Recognition of an Fe-S oxidoreductase by a minibinder

The surface covered on this target, an Fe-S oxidoreductase from Spirochaetota, combines a helical face rich in basic residues, a largely hydrophobic helical patch and an acidic loop. A 73-residue minibinder lies across all three. Every structure and outcome described here is a computational prediction, and none comes from an assay.

Target sequence: MIGKFDAILERSKTKHKEIMRKMRHLSKLSKRDFDATVHRYHDEVFAEIDCTECGLCCRNLGPVFRNTDVMHICSAIGTNEKEFRNRYLMQDPDGVGYMLKELPCPFQEADNTCAVYEERTLSCRNFPHTKSVNVQKKLVGLALDSLYCPAAFLICEKIMENYK

Starting binder: RIFGARAYLKIGGKTKEFDFFVDVDDLDDEDFQADIAELAEEVRKNKVEPDFFYAYSKEAAEIVREQLEKALQ

In silico complex, binder last:
């Protein structure tokens, strides 16, 4: 099961230049609406992939925390925001956001479920951003995400196949 | 070893995003250098410094920062 998902990411590494080139091309097409098609691919792929069986992004990437994400998590679990940051997070040197001090994510349970699922960061809630409005603007980011997420890669493959 | 990297420029109240695949063992890659040159051109044109996104890879983000500095000399 884990080996199946790792094999998918090895294909992503092999194809990364092709994926990036295509996604950049598609992202620059004027007046193109990709939403309905990519949203459908999202639904198709996530009908087959159970993130509790995968767990790779929680182990290898981890969430990005904004101040509002920290606030919501801390409010829900009843803890101090300063203590939470000190225990779990480090600030990006440029101050863009916070990331975990260590991977795998401390909120990933042994069965790959999230201990703070209902209060997930915006980045985790929307990842890999293939159900967003104006997906065209997110295609290059999806190419990056495909290095870390089998579902993101499989959605990339469907896009590549459809827009030859 | 291939990693993602992202930089942001704030231009006129809007944020412009630049994304990179960084092969840490081949910084002379033509696609990567073209991406660096595009960021460098926007930095020179708009006279703004980028912010960097570290979540994909801290190492890759630092490489992009260093390569940008070289391109701007």
């Amino acid at each position: 099961m884990i080996g199946k998902f790792d094999a998918i990411l090895e294909r992503s590494k092999t194809k990364h230049k092709e994926i990036m080139r295509k996604m950049r091309h598609l992202s620059k097409l004027s007046k193109r609406d990709f939403d309905a098609t990519v949203h459908r691919y999202h639904d198709e792929v996530f009908a087959e992939i159970d993130c509790t069986e995968c767990g790779l992004c929680c182990r290898n990437l981890g969430p990005v925390f904004r101040n509002t994400d920290v606030m919501h998590i801390c409010s829900a679990i009843g803890t101090n925001e300063k203590e939470f940051r000190n225990r779990y997070l480090m600030q990006d040197p440029d101050g863009v956001g916070y990331m975990l001090k260590e991977l795998p994510c401390p909120f990933q349970e042994a069965d790959n479920t999230c201990a703070v699922y209902e209060e997930r960061t915006l980045s985790c809630r929307n990842f890999p951003h293939t159900k967003s409005v104006n997906v065209q603007k997110k295609l290059v980011g999806l190419a990056l995400d495909s290095l870390y997420c089998p579902a993101a890669f499989l959605i990339c493959e469907k896009i590549m196949e459809n827009y030859k | 070893r291939i990693f993602g990297a992202r930089a942001y420029l704030k231009i006129g109240g809007k944020t412009k995003e630049f994304d990179f695949f960084v092969d840490v063992d081949d910084l002379d890659d033509e696609d990567f250098q073209a991406d660096i040159a595009e960021l460098a051109e926007e930095v020179r044109k708009n006279k703004v410094e980028p912010d960097f996104f570290y979540a994909y890879s801290k190492e890759a983000a630092e490489i992009v920062r260093e390569q940008l500095e070289k391109a701007l000399q």

At the start, binder Ile2 and Phe21 rest against target His16 and Leu147, while binder Tyr56 lies among target Leu61, Leu144 and Tyr148. Binder Asp29, Asp31 and Asp35 form salt bridges with target Lys17, Arg21 and Arg24, respectively. Each trial makes substitutions in the baseline, the best binder so far, and is compared with it.

Trial 1 changes Phe21 to Val, Val24 to Ala, Tyr54 to Asp and Tyr56 to Ser, and the model expects binding to fall sharply. No reliable complex emerges. Three aromatic rings leave the interface, including that of Tyr54 against target Pro93 and Met99, so lost packing is a plausible cause.

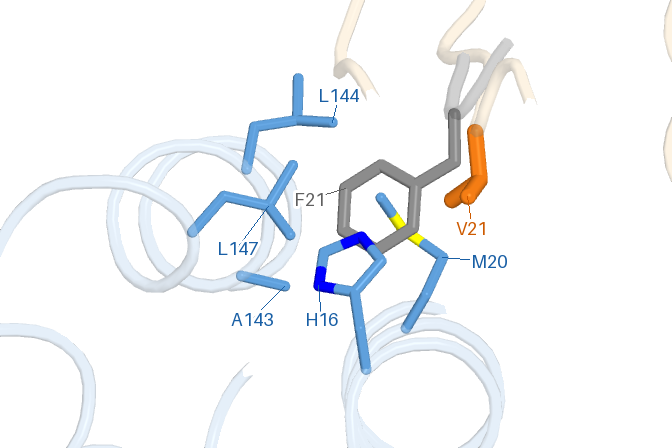
Phe21 to Val near target His16, Met20 and Leu147, with the old side chain gray, the new one orange and target residues blue. Dashes in these pictures mark polar contacts in a single prediction; a bond that most other predictions lack is treated as absent in the text.

Trial 2 combines Ala34 to Glu, Phe52 to Glu, Tyr56 to Ser and Glu66 to Lys, a set predicted to be highly detrimental. The binder's placement becomes uncertain. Of the four original residues, only the loop residue Tyr56 has substantial contacts, including a hydrogen bond to target Asp145, which makes its loss the leading suspect.

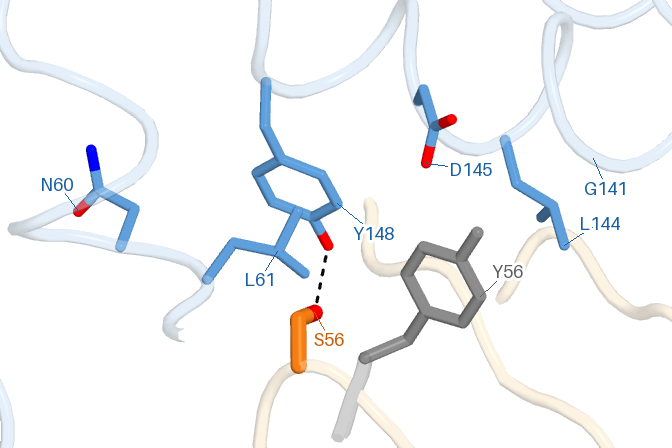
Tyr56 to Ser near target Leu61, Asp145 and Tyr148.

In trial 3, there is reason to expect that Phe53 to Asn, Tyr54 to Ala, Ala55 to Arg and Tyr56 to Ser make binding much weaker. The third strand and adjoining loop lose rings that meet target Val64, Pro93 and Tyr148. Without a dependable structure, the individual effects cannot be traced.

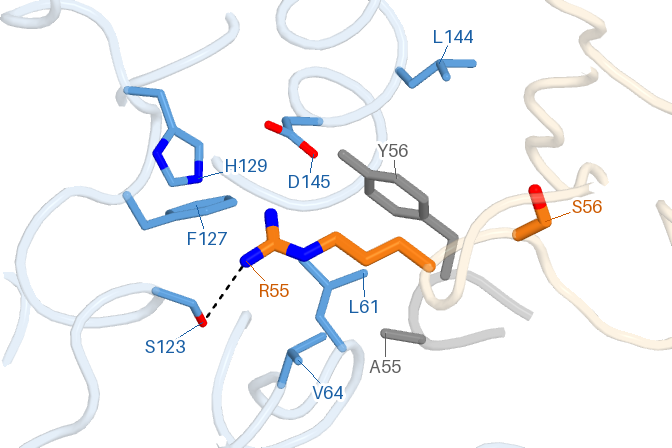
Ala55 to Arg and Tyr56 to Ser near target Leu61, Val64 and Asp145.

Trial 4 sets Gly4 to Tyr, Phe21 to Ala, Asp31 to Tyr and Asp35 to Tyr against the baseline: far weaker in prediction. The model cannot place this variant securely. The binder's first helix loses the charges that pair with target Arg21 and Arg24, while its first strand gains bulk beside the hydrophobic patch. Either could contribute.

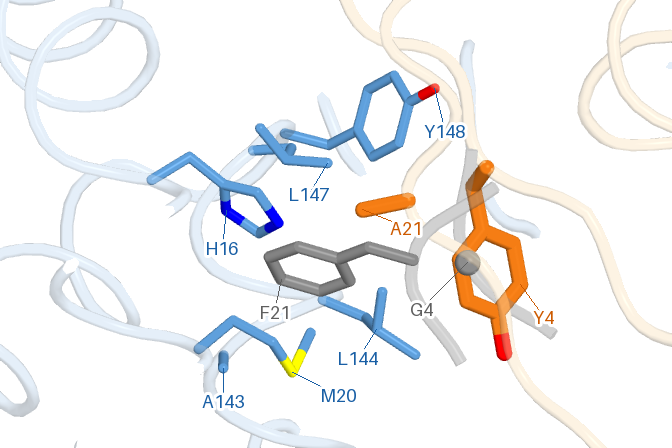
Phe21 to Ala and Gly4 to Tyr near target His16, Leu144 and Tyr148.

With Gly4 to Met, Arg6 to Ser, Asp19 to Val and Tyr54 to Arg, the trial 5 variant is expected to bind much less tightly. Its bound geometry is unresolved. Binder positions 4, 6 and 19 all adjoin target Leu144 in the baseline, suggesting a disturbed fit over that helix.

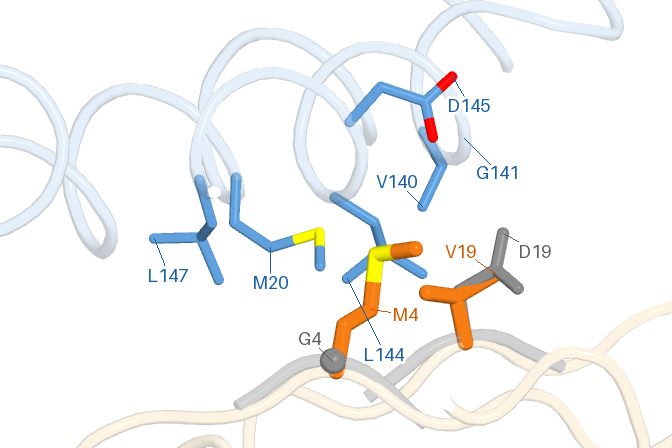
Asp19 to Val and Gly4 to Met, laid onto the baseline pose, near target Val140, Leu144 and Leu147.

Once Gly4 to Phe is made in trial 6, the predicted interaction is severely undermined, and no credible arrangement remains. The glycine only grazes target Leu144, Leu147 and Tyr148. Its value probably lies in having no side chain, which lets the strand approach the helix closely.

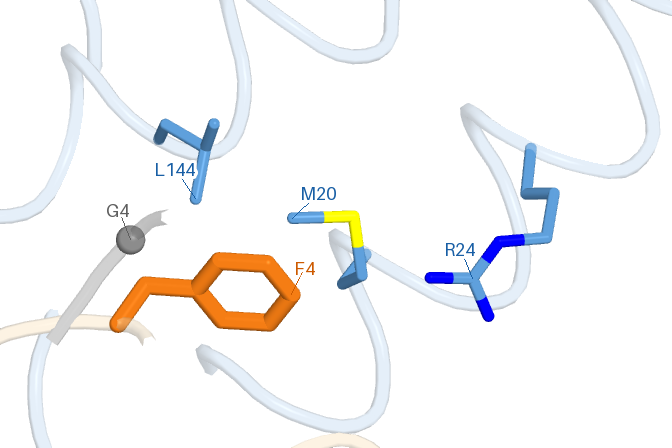
Gly4 to Phe with target Met20, Arg24 and Leu144.

For Ala55 to Arg alone, in trial 7, the model expects binding to rise. Alanine scarcely reaches target Leu61 and Met99 from the third strand. Arginine lies against both, reaches target Val64 and donates a hydrogen bond to the backbone of target Gly62. Its long aliphatic stem and polar tip appear to suit a nonpolar surface with an available carbonyl, a benefit hidden by the other substitutions in trial 3. Arg55 joins the baseline.

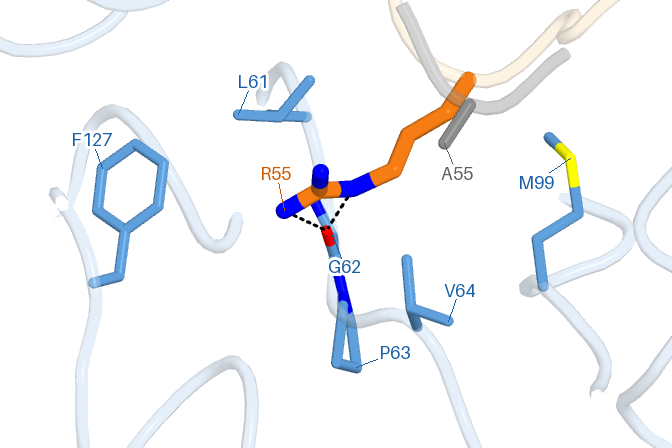
Ala55 to Arg near target Leu61, Gly62, Val64 and Met99.

In trial 8, Phe3 to Leu, Phe21 to Val, Phe52 to Glu and Tyr56 to Ser are strongly detrimental to computed binding. No trustworthy complex is obtained. Serine cannot span the hydrophobic patch as tyrosine does, although this combination does not isolate that effect.

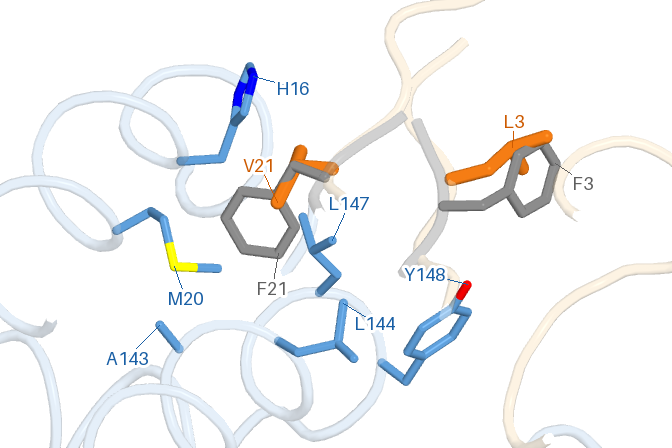
Phe21 to Val and Phe3 to Leu near target His16, Leu147 and Tyr148.

Trial 9 introduces Arg6 to Pro, Asp19 to Lys, Phe52 to Leu and Phe53 to Ile, with reason to expect far weaker binding. The binder finds no well-defined position. Proline may disrupt the first strand's hydrogen bonding, and lysine may be repelled by target Arg24, to which binder Asp19 makes a backbone hydrogen bond.

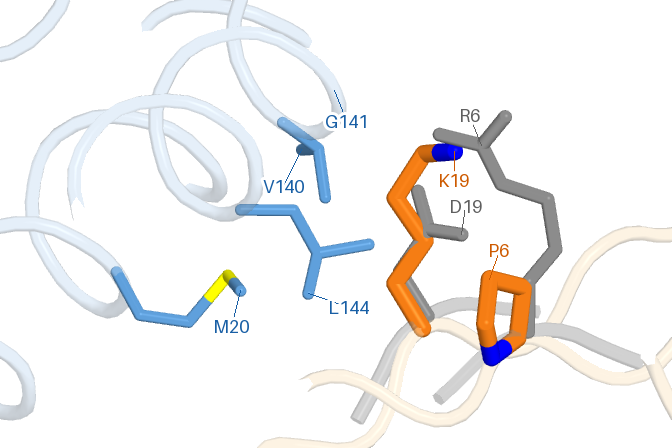
Asp19 to Lys and Arg6 to Pro near target Val140, Gly141 and Leu144.

Trial 10 compares Ile2 to Lys, Tyr8 to Arg, Asp31 to Glu and Phe52 to Trp with the baseline: much weaker, as modelled. Binder Glu31 keeps the salt bridge to target Arg21, and binder Lys2 bonds to the backbone of target Lys13. However, position 2 loses target Leu147, position 8 loses target Asp94, and binder Phe53 leaves target Asp92. The lost packing may outweigh the new bond.

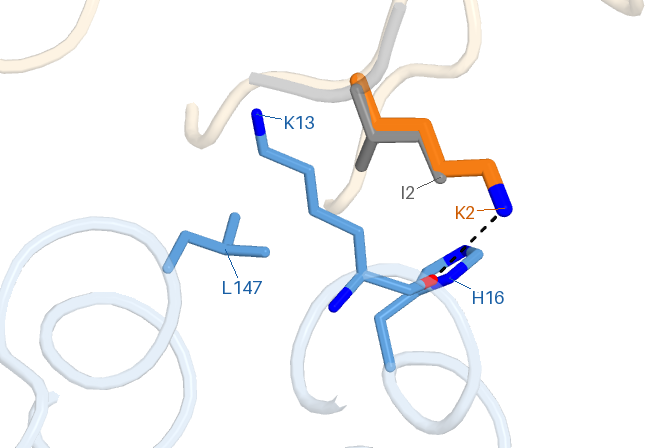
Ile2 to Lys near target Lys13, His16 and Leu147.

Taken alone in trial 11, the pair Phe3 to Leu and Phe21 to Val is predicted to bind more tightly. Position 3 remains marginal, while Val21, on the second strand, keeps target His16 and Leu147 but gives up target Met20, Ala143 and Leu144. These contacts do not explain the gain. Both substitutions are carried forward, and the result points to Glu52, Ser56 or both as the burden in trial 8.

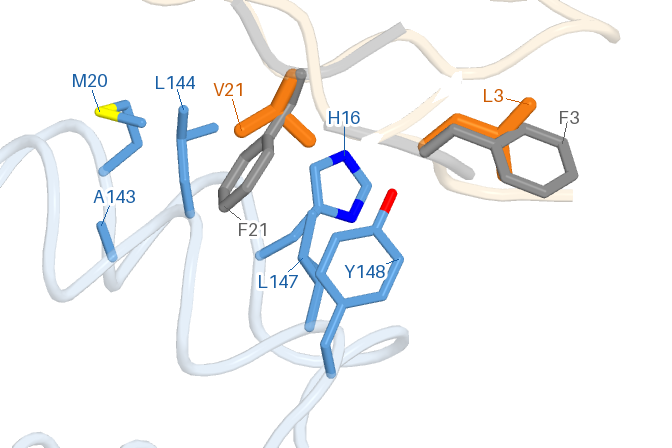
Phe21 to Val and Phe3 to Leu near target His16, Met20 and Leu147.

Once Ile2 to Ser is made in trial 12, the modelled interaction is undermined. Isoleucine fits against target Lys13, His16 and Leu147, whereas serine only brushes the latter two. A new hydrogen bond from binder Asp23 to target His16 apparently does not repay the lost nonpolar contact.

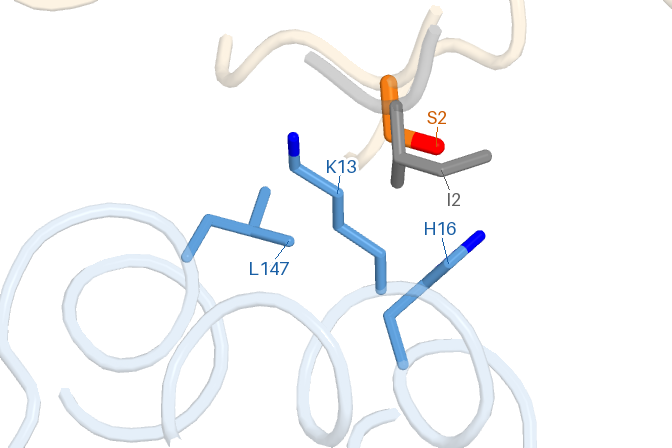
Ile2 to Ser near target Lys13, His16 and Leu147.

For Tyr56 to Ser by itself, in trial 13, the model expects binding to fall steeply. Serine touches and hydrogen-bonds to target Tyr148 but loses target Leu61, Leu144 and Asp145. The binder shifts, and its Gly4 and Asp19 lose their backbone hydrogen bonds to target Tyr148 and Arg24. The tyrosine thus seems to anchor the whole sheet.

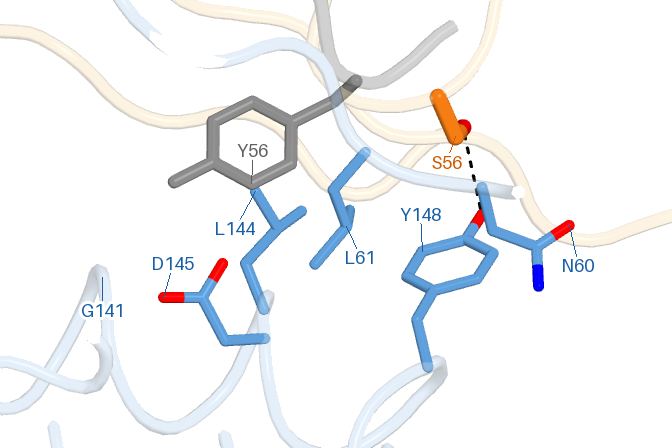
Tyr56 to Ser near target Leu61, Leu144, Asp145 and Tyr148.

In trial 14, Tyr56 to Met is detrimental to predicted binding, though less so than serine. Methionine preserves the packing against target Leu61, Leu144 and Tyr148, but the hydrogen bonds disappear, and binder Arg55 parts from target Leu61 and Val64. Hydrophobic bulk appears to supply only part of what tyrosine offers.

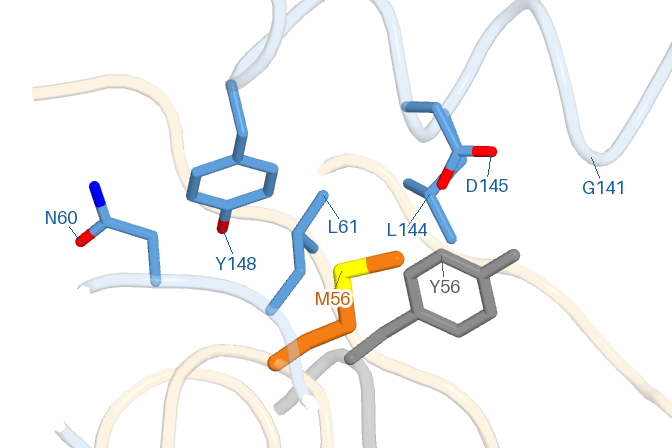
Tyr56 to Met near target Leu61, Leu144, Asp145 and Tyr148.

In trial 15, there is reason to expect that Ile2 to Trp, Tyr8 to Arg, Asp19 to Ser and Tyr54 to Ile make binding much weaker. Despite its size, Trp2 retains only target His16. Arg8 has no stable partner, and Ser19 loses target Val140 and the bond to target Arg24. Firmer contact between Ile54 and target Met99 seems insufficient compensation.

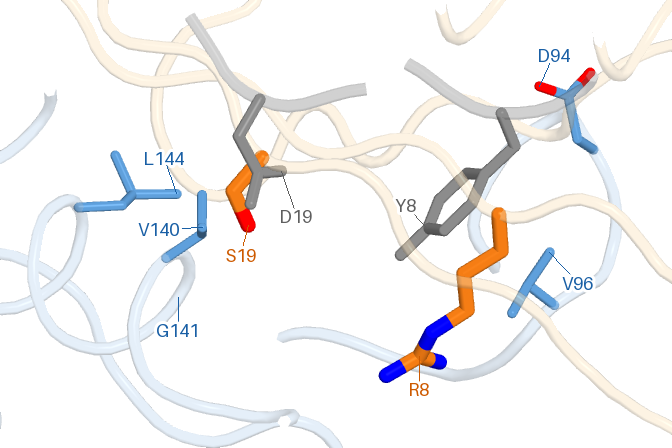
Asp19 to Ser and Tyr8 to Arg near target Asp94, Val140 and Leu144.

Trial 16 sets Gly4 to Trp against the baseline: far weaker in prediction, with no convincing bound structure. The glycine backbone lies close enough to hydrogen-bond to target Tyr148, so an indole, like the phenyl ring before it, probably has no room.

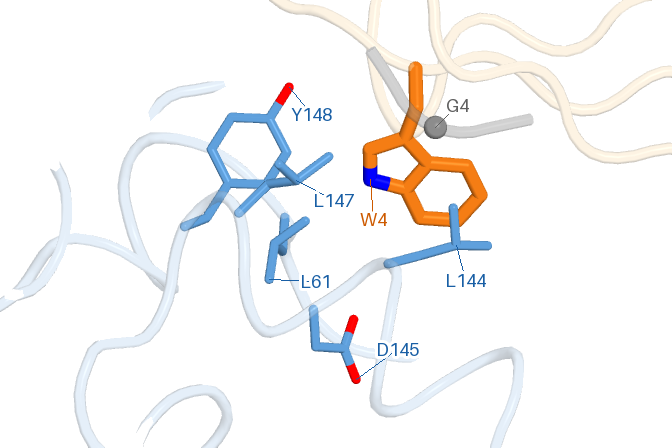
Gly4 to Trp with target Leu144, Leu147 and Tyr148.

With Leu3 to Ile, Val24 to Ala, Lys47 to Gly and Phe52 to Tyr, the trial 17 variant is expected to bind more tightly. Ile3 only skims target Leu147 and Tyr148, and the other three, all in loops, make no lasting contact. Elsewhere, binder Thr15 gains a hydrogen bond to target Asp94, binder Asp19 trades target Val140 for a bond to the backbone of target Gly141, and binder Val21 reaches target Met20. Binder Arg55 loses target Leu61, and binder Tyr56 its backbone bond to target Tyr148. The benefit may be indirect and cannot be assigned to one substitution. All four enter the baseline.

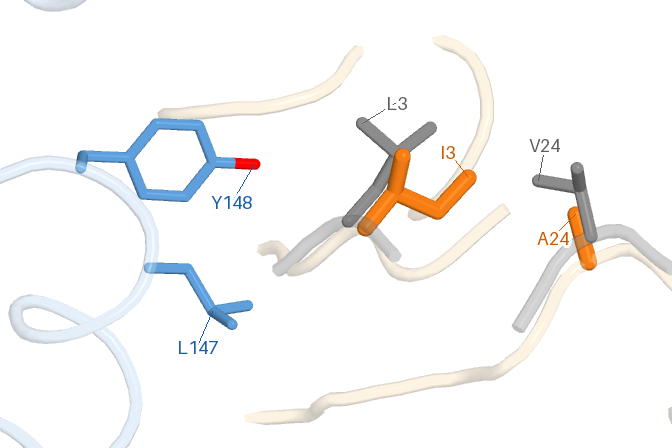
Leu3 to Ile and Val24 to Ala, shown with target Leu147 and Tyr148.

Once Arg55 to Val is made in trial 18, the computed interaction is greatly undermined. Valine forms a backbone hydrogen bond with target Gly62 but no longer lies against target Val64 and Met99. Together with the earlier alanine, this suggests that the position needs reach more than simple hydrophobicity.

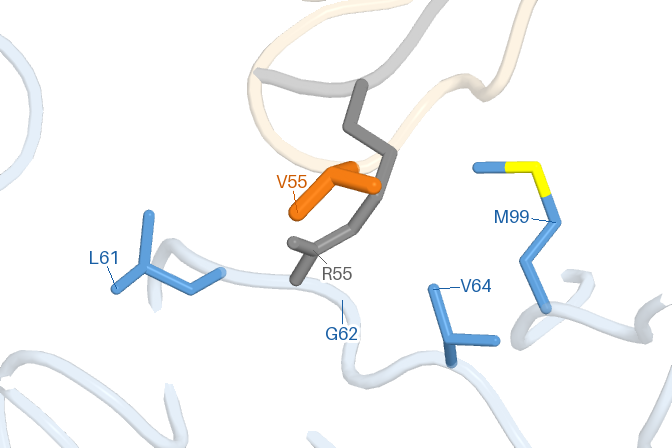
Arg55 to Val near target Gly62, Val64 and Met99.

For Gly4 to Gln, Phe20 to Tyr, Asp29 to Asn and Asp31 to Ser, in trial 19, the model expects binding to fall markedly. The complex is too uncertain to read. Crowding at binder position 4 and removal of the charges facing target Lys17 and Arg21 are both plausible causes.

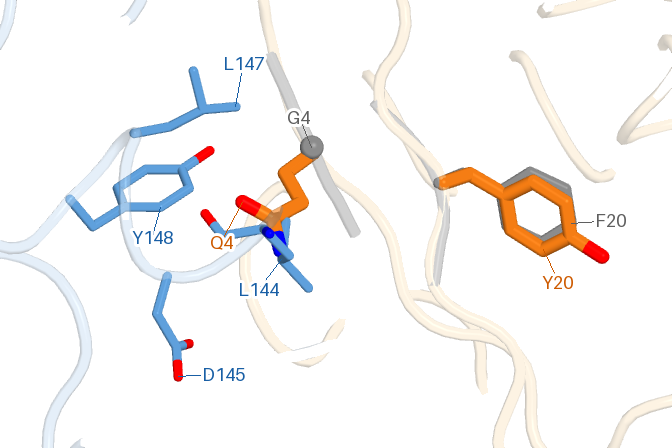
Gly4 to Gln and Phe20 to Tyr, laid onto the baseline pose, near target Leu144, Leu147 and Tyr148.

The best design overall is that of trial 17, which has a confidently modelled interface and is predicted to bind far better than the start. It carries Phe3 to Ile, Phe21 to Val, Val24 to Ala, Lys47 to Gly, Phe52 to Tyr and Ala55 to Arg.

Final binder: RIIGARAYLKIGGKTKEFDFVVDADDLDDEDFQADIAELAEEVRKNGVEPDYFYRYSKEAAEIVREQLEKALQ

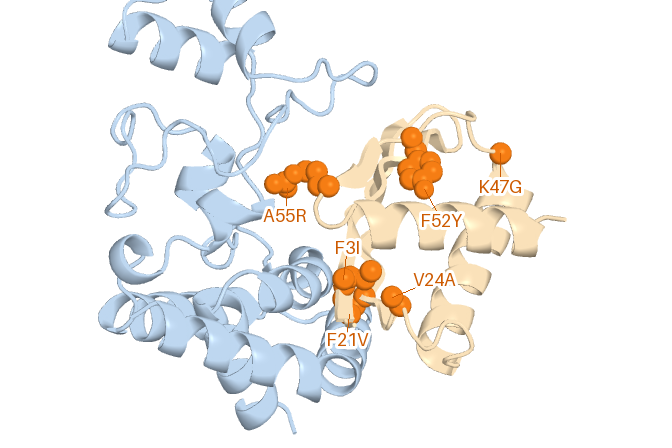
The final complex, with the target pale blue, the binder pale orange and side chains that differ from the start as orange spheres.

Against this target, the predictions most clearly favor a binder with four features, each tested by single substitution. Tyr56 covers the hydrophobic patch and bonds to target Asp145, and Gly4 leaves room for close approach to target Tyr148. Arg55 reaches across target Val64 and Met99 while bonding to target Gly62, and Ile2 supplies nonpolar contact with target His16 and Leu147.

With less certainty, because they were changed only in groups, the predictions favor binder Val21 against target His16 and Leu147, binder Asp19 beside target Leu144, binder Tyr8 by the acidic loop, and acidic side chains at binder positions 29, 31 and 35 facing the basic helix. The changes to avoid are added bulk at position 4, a short side chain at 55, a small polar residue at 2 and loss of the tyrosine at 56.